Engineer: The site on this DUF167 domain-containing protein from Sphingomonas mixes greasy strand surfaces with arginines and loops of exposed backbone. How does a helical minibinder cover the nonpolar parts while satisfying the polar ones?

The target sequence is: MNQSNNNGGLPFAADADGVTLAVRVTPRASRTEIVGVRDMTDGRLALAVRVASPPAEGKANAALIDFLADTLGIARSAINLRAGTSARLKLVRVSGDGPALAARLAALVGV

The starting binder is: SDYDFEDDDEVIEILFAFTVQRDRSALSKARRIYRAFRNDPSFRRRFERNFSPEFIREFVRAVREAAQ

Predicted structure:
């Protein structure tokens, strides 16, 4: 029950220069939306996002970046894919004020 | 045969924990990934397609630091 160690329980980690998110993407959705937080294999968390795009990796990746930029109110150039070009699980780097971005992300997922 | 997205997902999970979250419990698996990256050309090509050069540098740095 105790939630004192939340580092492994968040789908993102912040430093001073930004946040790195773990995102699991499902393509072919009717609309692009955050659907919640999902467990990964080790019980760690990823942000679950459905994207309104074909499953082609370039389309889904672009849709995800556009959605995150709009949702966080930041330039697309501040968002870079660090891992998962051809995978459903992706690591996304968002450059900026890390603590402020982490607070916004926590509010979006209700933590 | 077709590439298994679940295998890519597992590698990404391990490296998120090890490289980004600094979770030492992932060290043993991260070192196995590092050895494959160095020693298996097929794995290396796939890895480099899935991971940015910046992330690869951070991953390699983290593995080397854990060896000290």
């Amino acid at each position: 029950m105790n939630q004192s160690n939340n580092n492994g329980g968040l789908p993102f980690a912040a430093d001073a220069d930004g946040v790195t998110l773990a995102v699991r993407v499902t393509p072919r959705a009717s609309r692009t939306e955050i659907v919640g937080v999902r467990d990964m294999t080790d019980g760690r968390l990823a942000l679950a996002v459905r994207v309104a795009s074909p499953p082609a990796e370039g389309k889904a990746n672009a849709a995800l970046i556009d959605f995150l930029a709009d949702t966080l109110g930041i330039a697309r150039s501040a968002i870079n894919l660090r891992a998962g070009t051809s995978a459903r699980l992706k690591l996304v780097r968002v450059s900026g004020d890390g603590p402020a971005l982490a607070a916004r992300l926590a509010a979006l997922v209700g933590v | 045969s077709d590439y298994d997205f679940e295998d890519d997902d597992e590698v990404i999970e391990i490296l998120f924990a090890f490289t980004v979250q600094r979770d030492r419990s992932a060290l043993s698996k991260a070192r196995r990934i590092y050895r494959a990256f160095r020693n298996d050309p097929s794995f290396r090509r796939r890895f480099e397609r899935n991971f940015s050069p910046e992330f690869i540098r951070e991953f390699v740095r983290a593995v080397r630091e854990a060896a000290q």

Analyst: Its first helix lies across the strands, while binder residues 49 to 55 meet target R82 through S86. All structures and effects on binding here are computational predictions, not experimental measurements. Each step edits the incumbent, the best design so far, and is compared with it.

Engineer: Take E13L/E48R. Binder E13 pairs with target R24, hydrogen-bonds to T41 and touches M40 and L89. Binder E48 has no lasting contact.

Analyst: The variant ranks far lower, and its placement is too uncertain to read contacts. Leucine cannot make glutamate's polar bonds, a plausible cost, but the charge reversal may contribute.

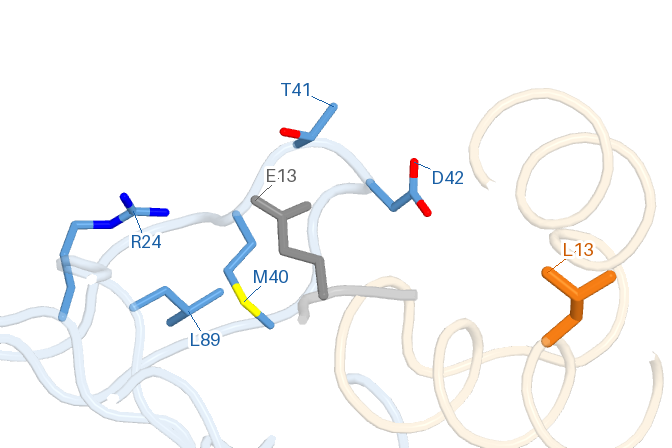
E13L laid onto the earlier pose near target R24, M40 and T41, with the old side chain gray, the new one orange and target residues blue. The close-ups each come from a single predicted structure, whose polar contacts are dashed; a bond that most other predictions lack is treated as absent in the text.

Engineer: And I12V/Q21Y? Binder I12 rests on target A83, L89 and L91, while binder Q21 bonds to the backbone of target N7 and L10.

Analyst: This is expected to be a much weaker binder. Valine no longer reaches target A83. Tyrosine gives up the bond to target N7 and leans on A13 and R44, while binder F16 loses some packing. Either edit could be responsible.

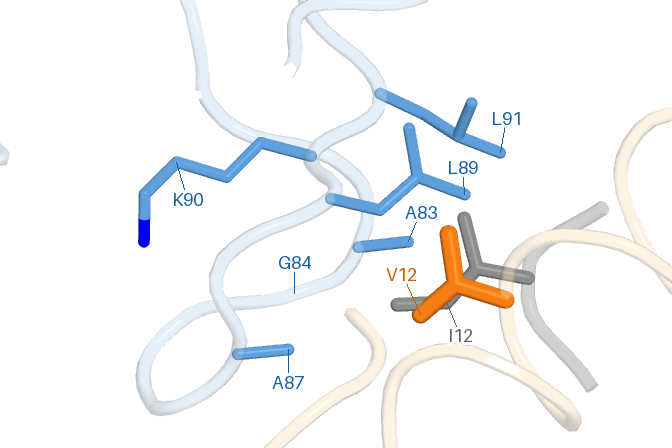
I12V beside target A83, L89 and L91.

Engineer: What about D9E/I12L? Binder D9 pairs with target R24 and both touches L89 and bonds to its backbone, next to the patch under binder I12.

Analyst: The pair is predicted to destabilize the complex greatly. Glutamate keeps the salt bridge but misses the backbone bond. Leucine keeps the patch and adds target K90, yet binder R49 and N50 lose bonds to the target's loop. Similar chemistry may not make up for altered geometry.

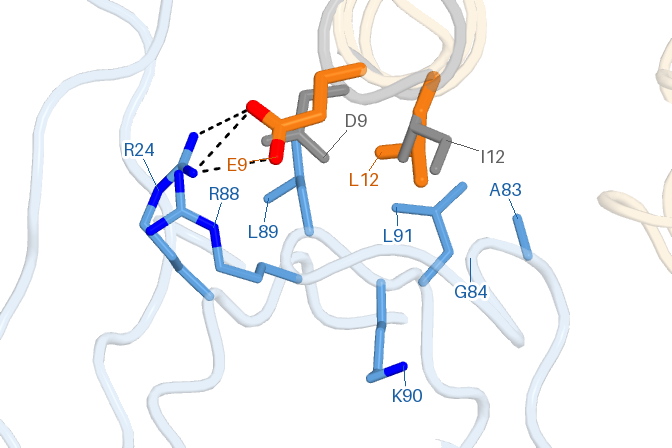
D9E and I12L near target R24, L89 and L91.

Engineer: D9T/S52N changes that aspartate again, along with binder S52, which lies against target R82 and bonds to it backbone to backbone.

Analyst: It ranks far lower. Asparagine preserves the serine's contacts, but threonine only touches target L89, without the salt bridge or backbone bond. That suggests the short carboxylate matters, though it isn't tested alone.

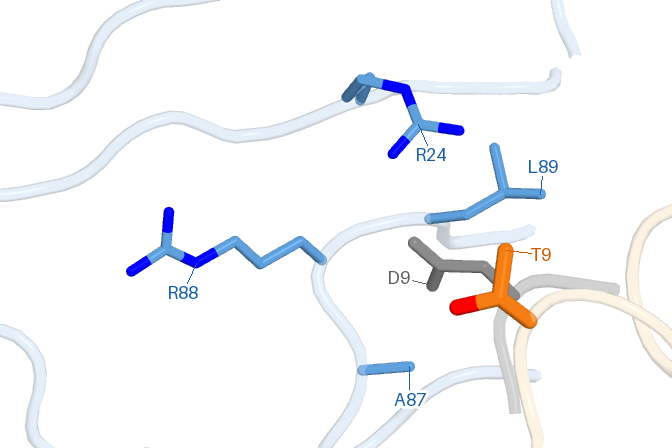
D9T near target R24, R88 and L89.

Engineer: How does V20L/D23M fare? Binder V20 sits on target T20, and binder D23 forms a salt bridge with target R44.

Analyst: It is computed to be highly unfavorable. Both replacements merely graze the target, and binder A17 loses target R44. A charge pair seems to be surrendered with no useful packing in return.

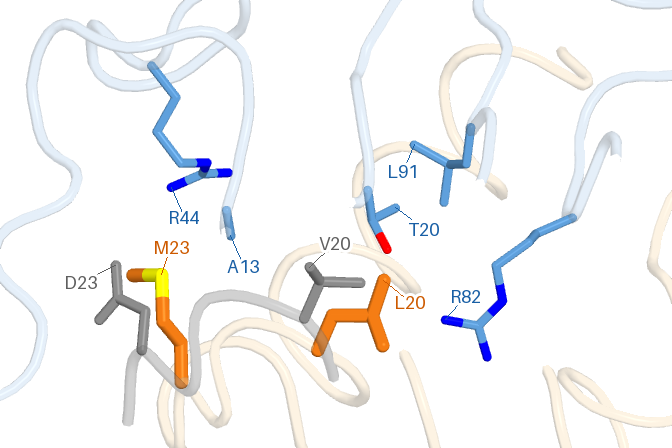
V20L and D23M near target T20 and R44.

Engineer: Consider I12V/F16I. Beside the isoleucine's patch, binder F16 covers target P11, F12, T20, A22 and L91.

Analyst: That is expected to reduce affinity. The binder shifts, leaving valine on target L89 alone and the new isoleucine on L89 and L91. The smaller side chain probably cannot span the surface the ring covers.

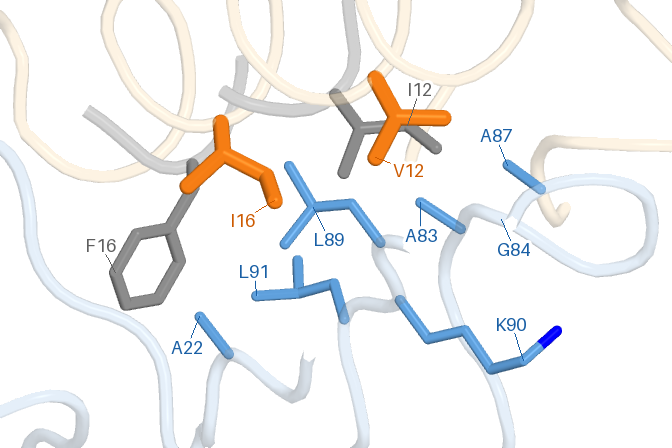
I12V and F16I near target A22, L89 and L91.

Engineer: R49G? Binder R49 bonds to target T85 through its own backbone.

Analyst: The design ranks lower, with glycine only brushing target T85. Glycine has the same backbone groups, but its flexibility may loosen the helix that positions them.

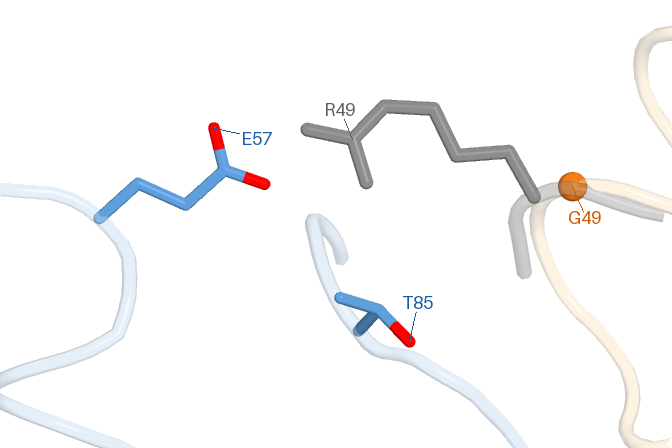
R49G near target E57 and T85.

Engineer: Next door is N50Y. Binder N50 bonds to the backbone of target G84, T85 and S86, and to the S86 side chain.

Analyst: Predicted affinity falls sharply. Tyrosine retains the target G84 and S86 side-chain bonds and touches A87, but the bonds to the T85 and S86 backbone vanish, as does binder R49's bond. A ring likely serves this loop less well than an amide.

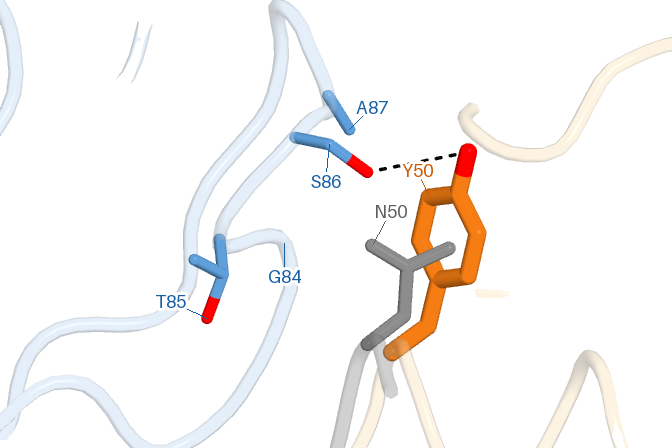
N50Y beside target G84, T85, S86 and A87.

Engineer: What does I12V do alone, where the isoleucine touches target A83, L89 and L91?

Analyst: It is computed to be unfavorable. Valine holds both leucines but loses target A83, so one missing carbon apparently leaves the patch underfilled.

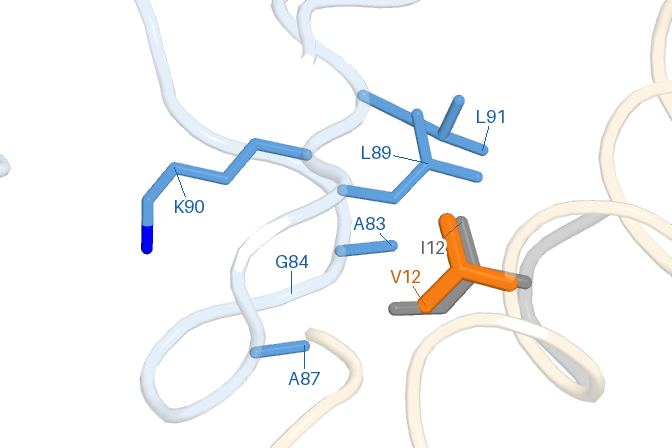
I12V with target A83, L89 and L91.

Engineer: Then F16W, at the binder ring lying over target P11, F12, T20, A22 and L91?

Analyst: This is predicted to stabilize the complex, and it becomes the incumbent. Tryptophan keeps those contacts and adds target L21, M40 and R44, while binder Q21 trades its bond to target L10 for one to R44. The larger ring probably fills surface that phenylalanine leaves uncovered.

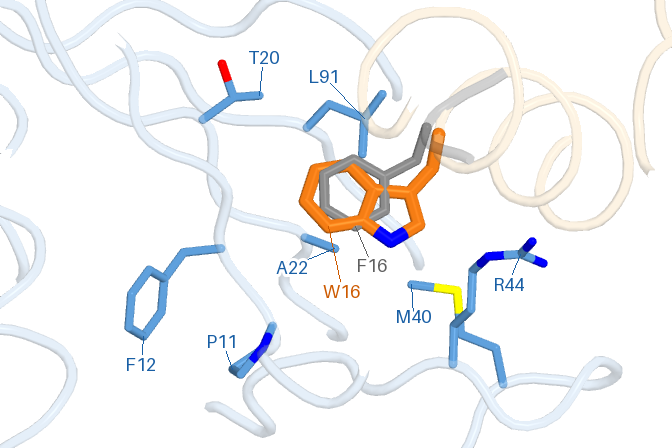
F16W among target P11, F12, A22, M40 and R44.

Engineer: On that background, E13D? Binder E13 now touches target M40, T41 and L89, bonds to the side chain and backbone of T41, and sits near the like-charged D42.

Analyst: A weaker binder is expected. Aspartate gains a salt bridge to target R44 but loses L89 and the T41 backbone, and binder Q21 lets go of R44. Reach appears to matter as well as charge.

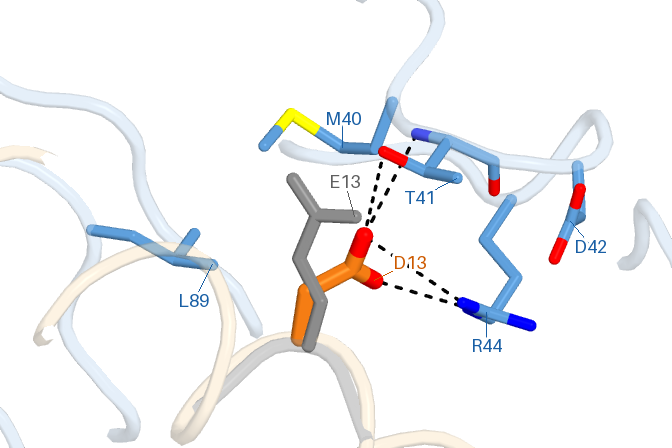
E13D near target M40, T41, D42 and R44.

Engineer: What of I12Y/F51M? Binder I12 still covers target A83, L89 and L91, and binder F51 touches A83 too.

Analyst: The ranking is about level, so the incumbent stays. Tyrosine exchanges target L91 for G84 and A87, and methionine keeps A83. Binder D9 loses its bonds to target R88 and L89, so gains and losses may cancel.

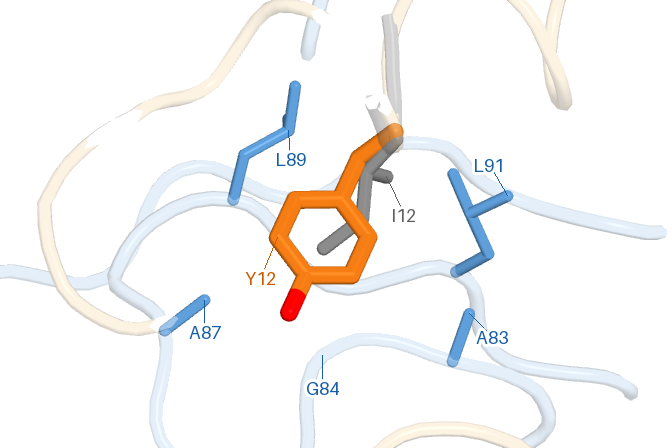
I12Y near target A83, G84, A87 and L89.

Engineer: E13F puts a ring where the binder's glutamate bonds to target T41 and touches M40 and L89.

Analyst: It is predicted to destabilize the complex. Phenylalanine lies on target M40, R44 and L89 but cannot bond to T41, and binder W16 loses M40 and R44. The two rings may compete for one surface.

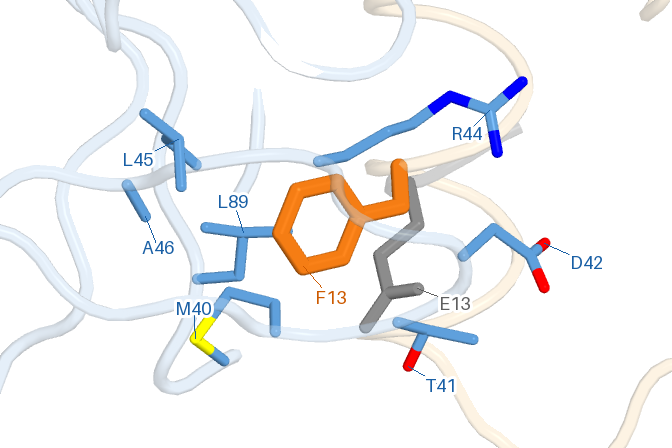
E13F near target M40, T41, R44 and L89.

Engineer: And F55W, where binder F55 lies against target R82 and L91?

Analyst: It ranks far lower. Tryptophan touches the same residues, while the bonds from binder D9 to target R88 and binder R49 to target T85 disappear. Extra bulk might disturb the seating, but the local contacts don't explain so large a drop.

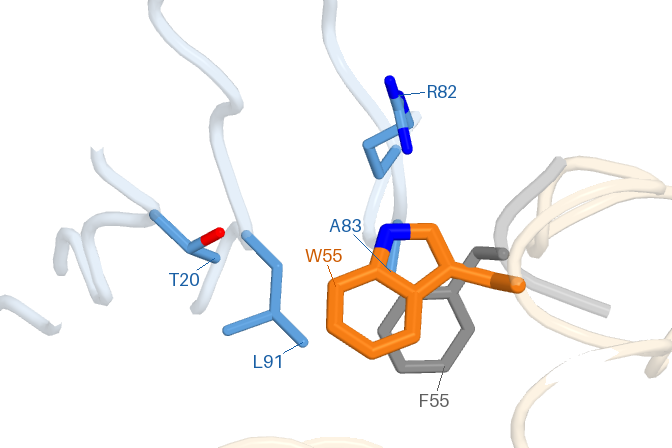
F55W beside target R82, A83 and L91.

Engineer: How about I12L/A17D? Binder I12 is on its usual patch, and binder A17 touches target R44.

Analyst: The pair is expected to reduce affinity greatly. Aspartate forms a salt bridge with target R44 and leucine adds K90, but binder D9 and E13 lose bonds to the target backbone. Both leucine variants shed such bonds, although neither isolates that edit.

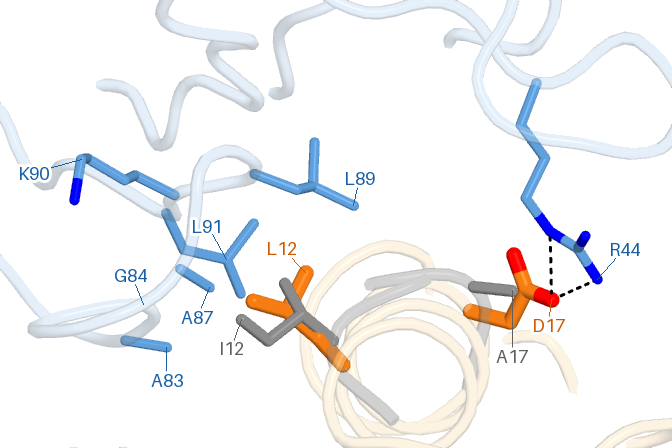
I12L and A17D near target R44, L89 and K90.

Engineer: Q21L/N50Q? Binder Q21 bonds to target R44, and binder N50 to the backbone of target G84, T85 and S86.

Analyst: This ranks higher, and both edits join F16W in the incumbent. Leucine drops the bond to target R44 and touches N7, while binder W16 also leaves R44. Glutamine keeps the loop bonds and adds packing and a side-chain bond at target S86. The longer amide may fit better, but the credit cannot be divided.

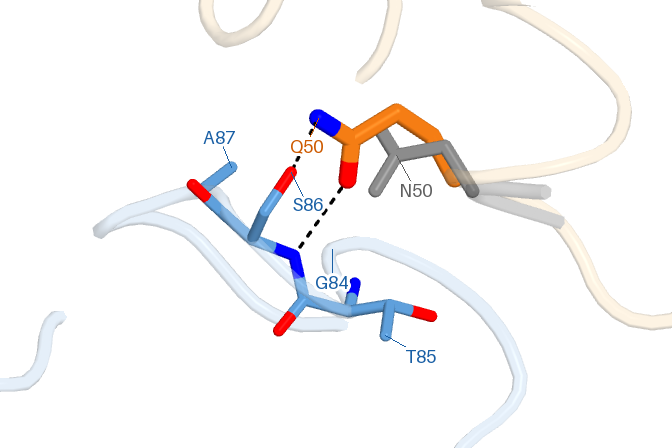
N50Q beside target G84, T85 and S86.

Engineer: Q50T/F51D replaces that loop-bonding glutamine and the binder ring on target A83.

Analyst: It is computed to be unfavorable. Threonine makes no lasting contact, aspartate barely reaches target L81, and binder S52 loses its backbone bond to target R82. This stretch seems to come loose, through either edit or both.

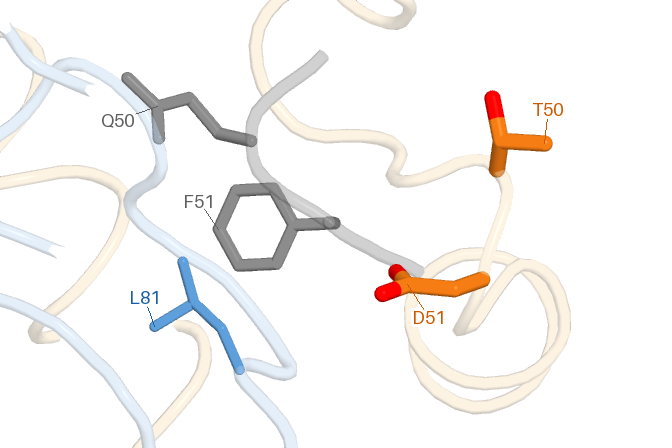
Q50T and F51D near target L81, with the old binder laid onto the new pose.

Engineer: And E58D? In the incumbent, binder E58 forms a salt bridge with target R82.

Analyst: Predicted affinity is essentially unchanged, and the edit is not kept. Aspartate has no persistent target contact, which suggests that this salt bridge contributes little.

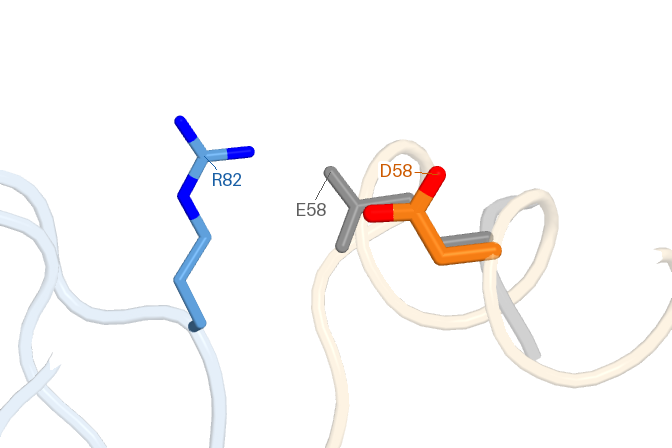
E58D near target R82.

Engineer: Which design comes out best overall?

Analyst: The one carrying F16W/Q21L/N50Q, which ranks higher than the start and has a confidently modelled interface.

Its sequence is: SDYDFEDDDEVIEILWAFTVLRDRSALSKARRIYRAFRNDPSFRRRFERQFSPEFIREFVRAVREAAQ

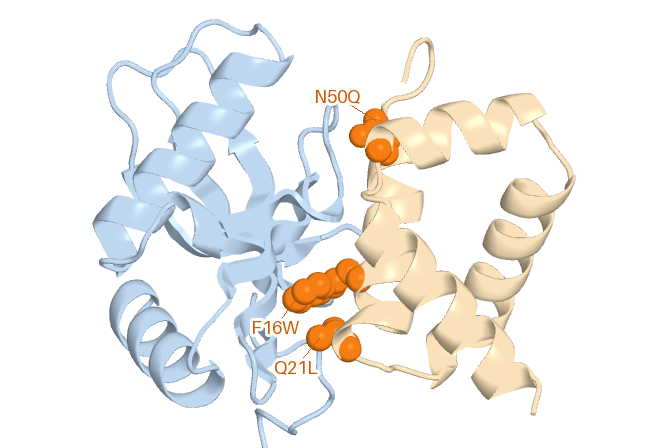
The whole final complex, with the target pale blue, the binder pale orange and the side chains changed from the start as orange spheres.

Engineer: So what does this target want from a binder?

Analyst: The predictions favor a nonpolar center edged by well-placed hydrogen bonds. Binder position 16 suits tryptophan, spread from target P11 to M40 and L91. Position 12 needs enough bulk to reach target A83 and L89: isoleucine serves, and tyrosine is tolerated alongside F51M. Position 55 does better with phenylalanine than tryptophan.

Around that center, they favor binder D9 by target R24 and the L89 backbone, binder E13 by target T41, and an amide at binder 50 facing target G84 to S86. Glutamine there and leucine at binder 21 are supported only as a pair.

They argue against shrinking binder 12 or 16, putting glycine at 49, and replacing the polar side chains at 13 or 50 with rings. They also caution against chasing salt bridges, since those gained with target R44 accompany lost backbone bonds and weaker predicted binding.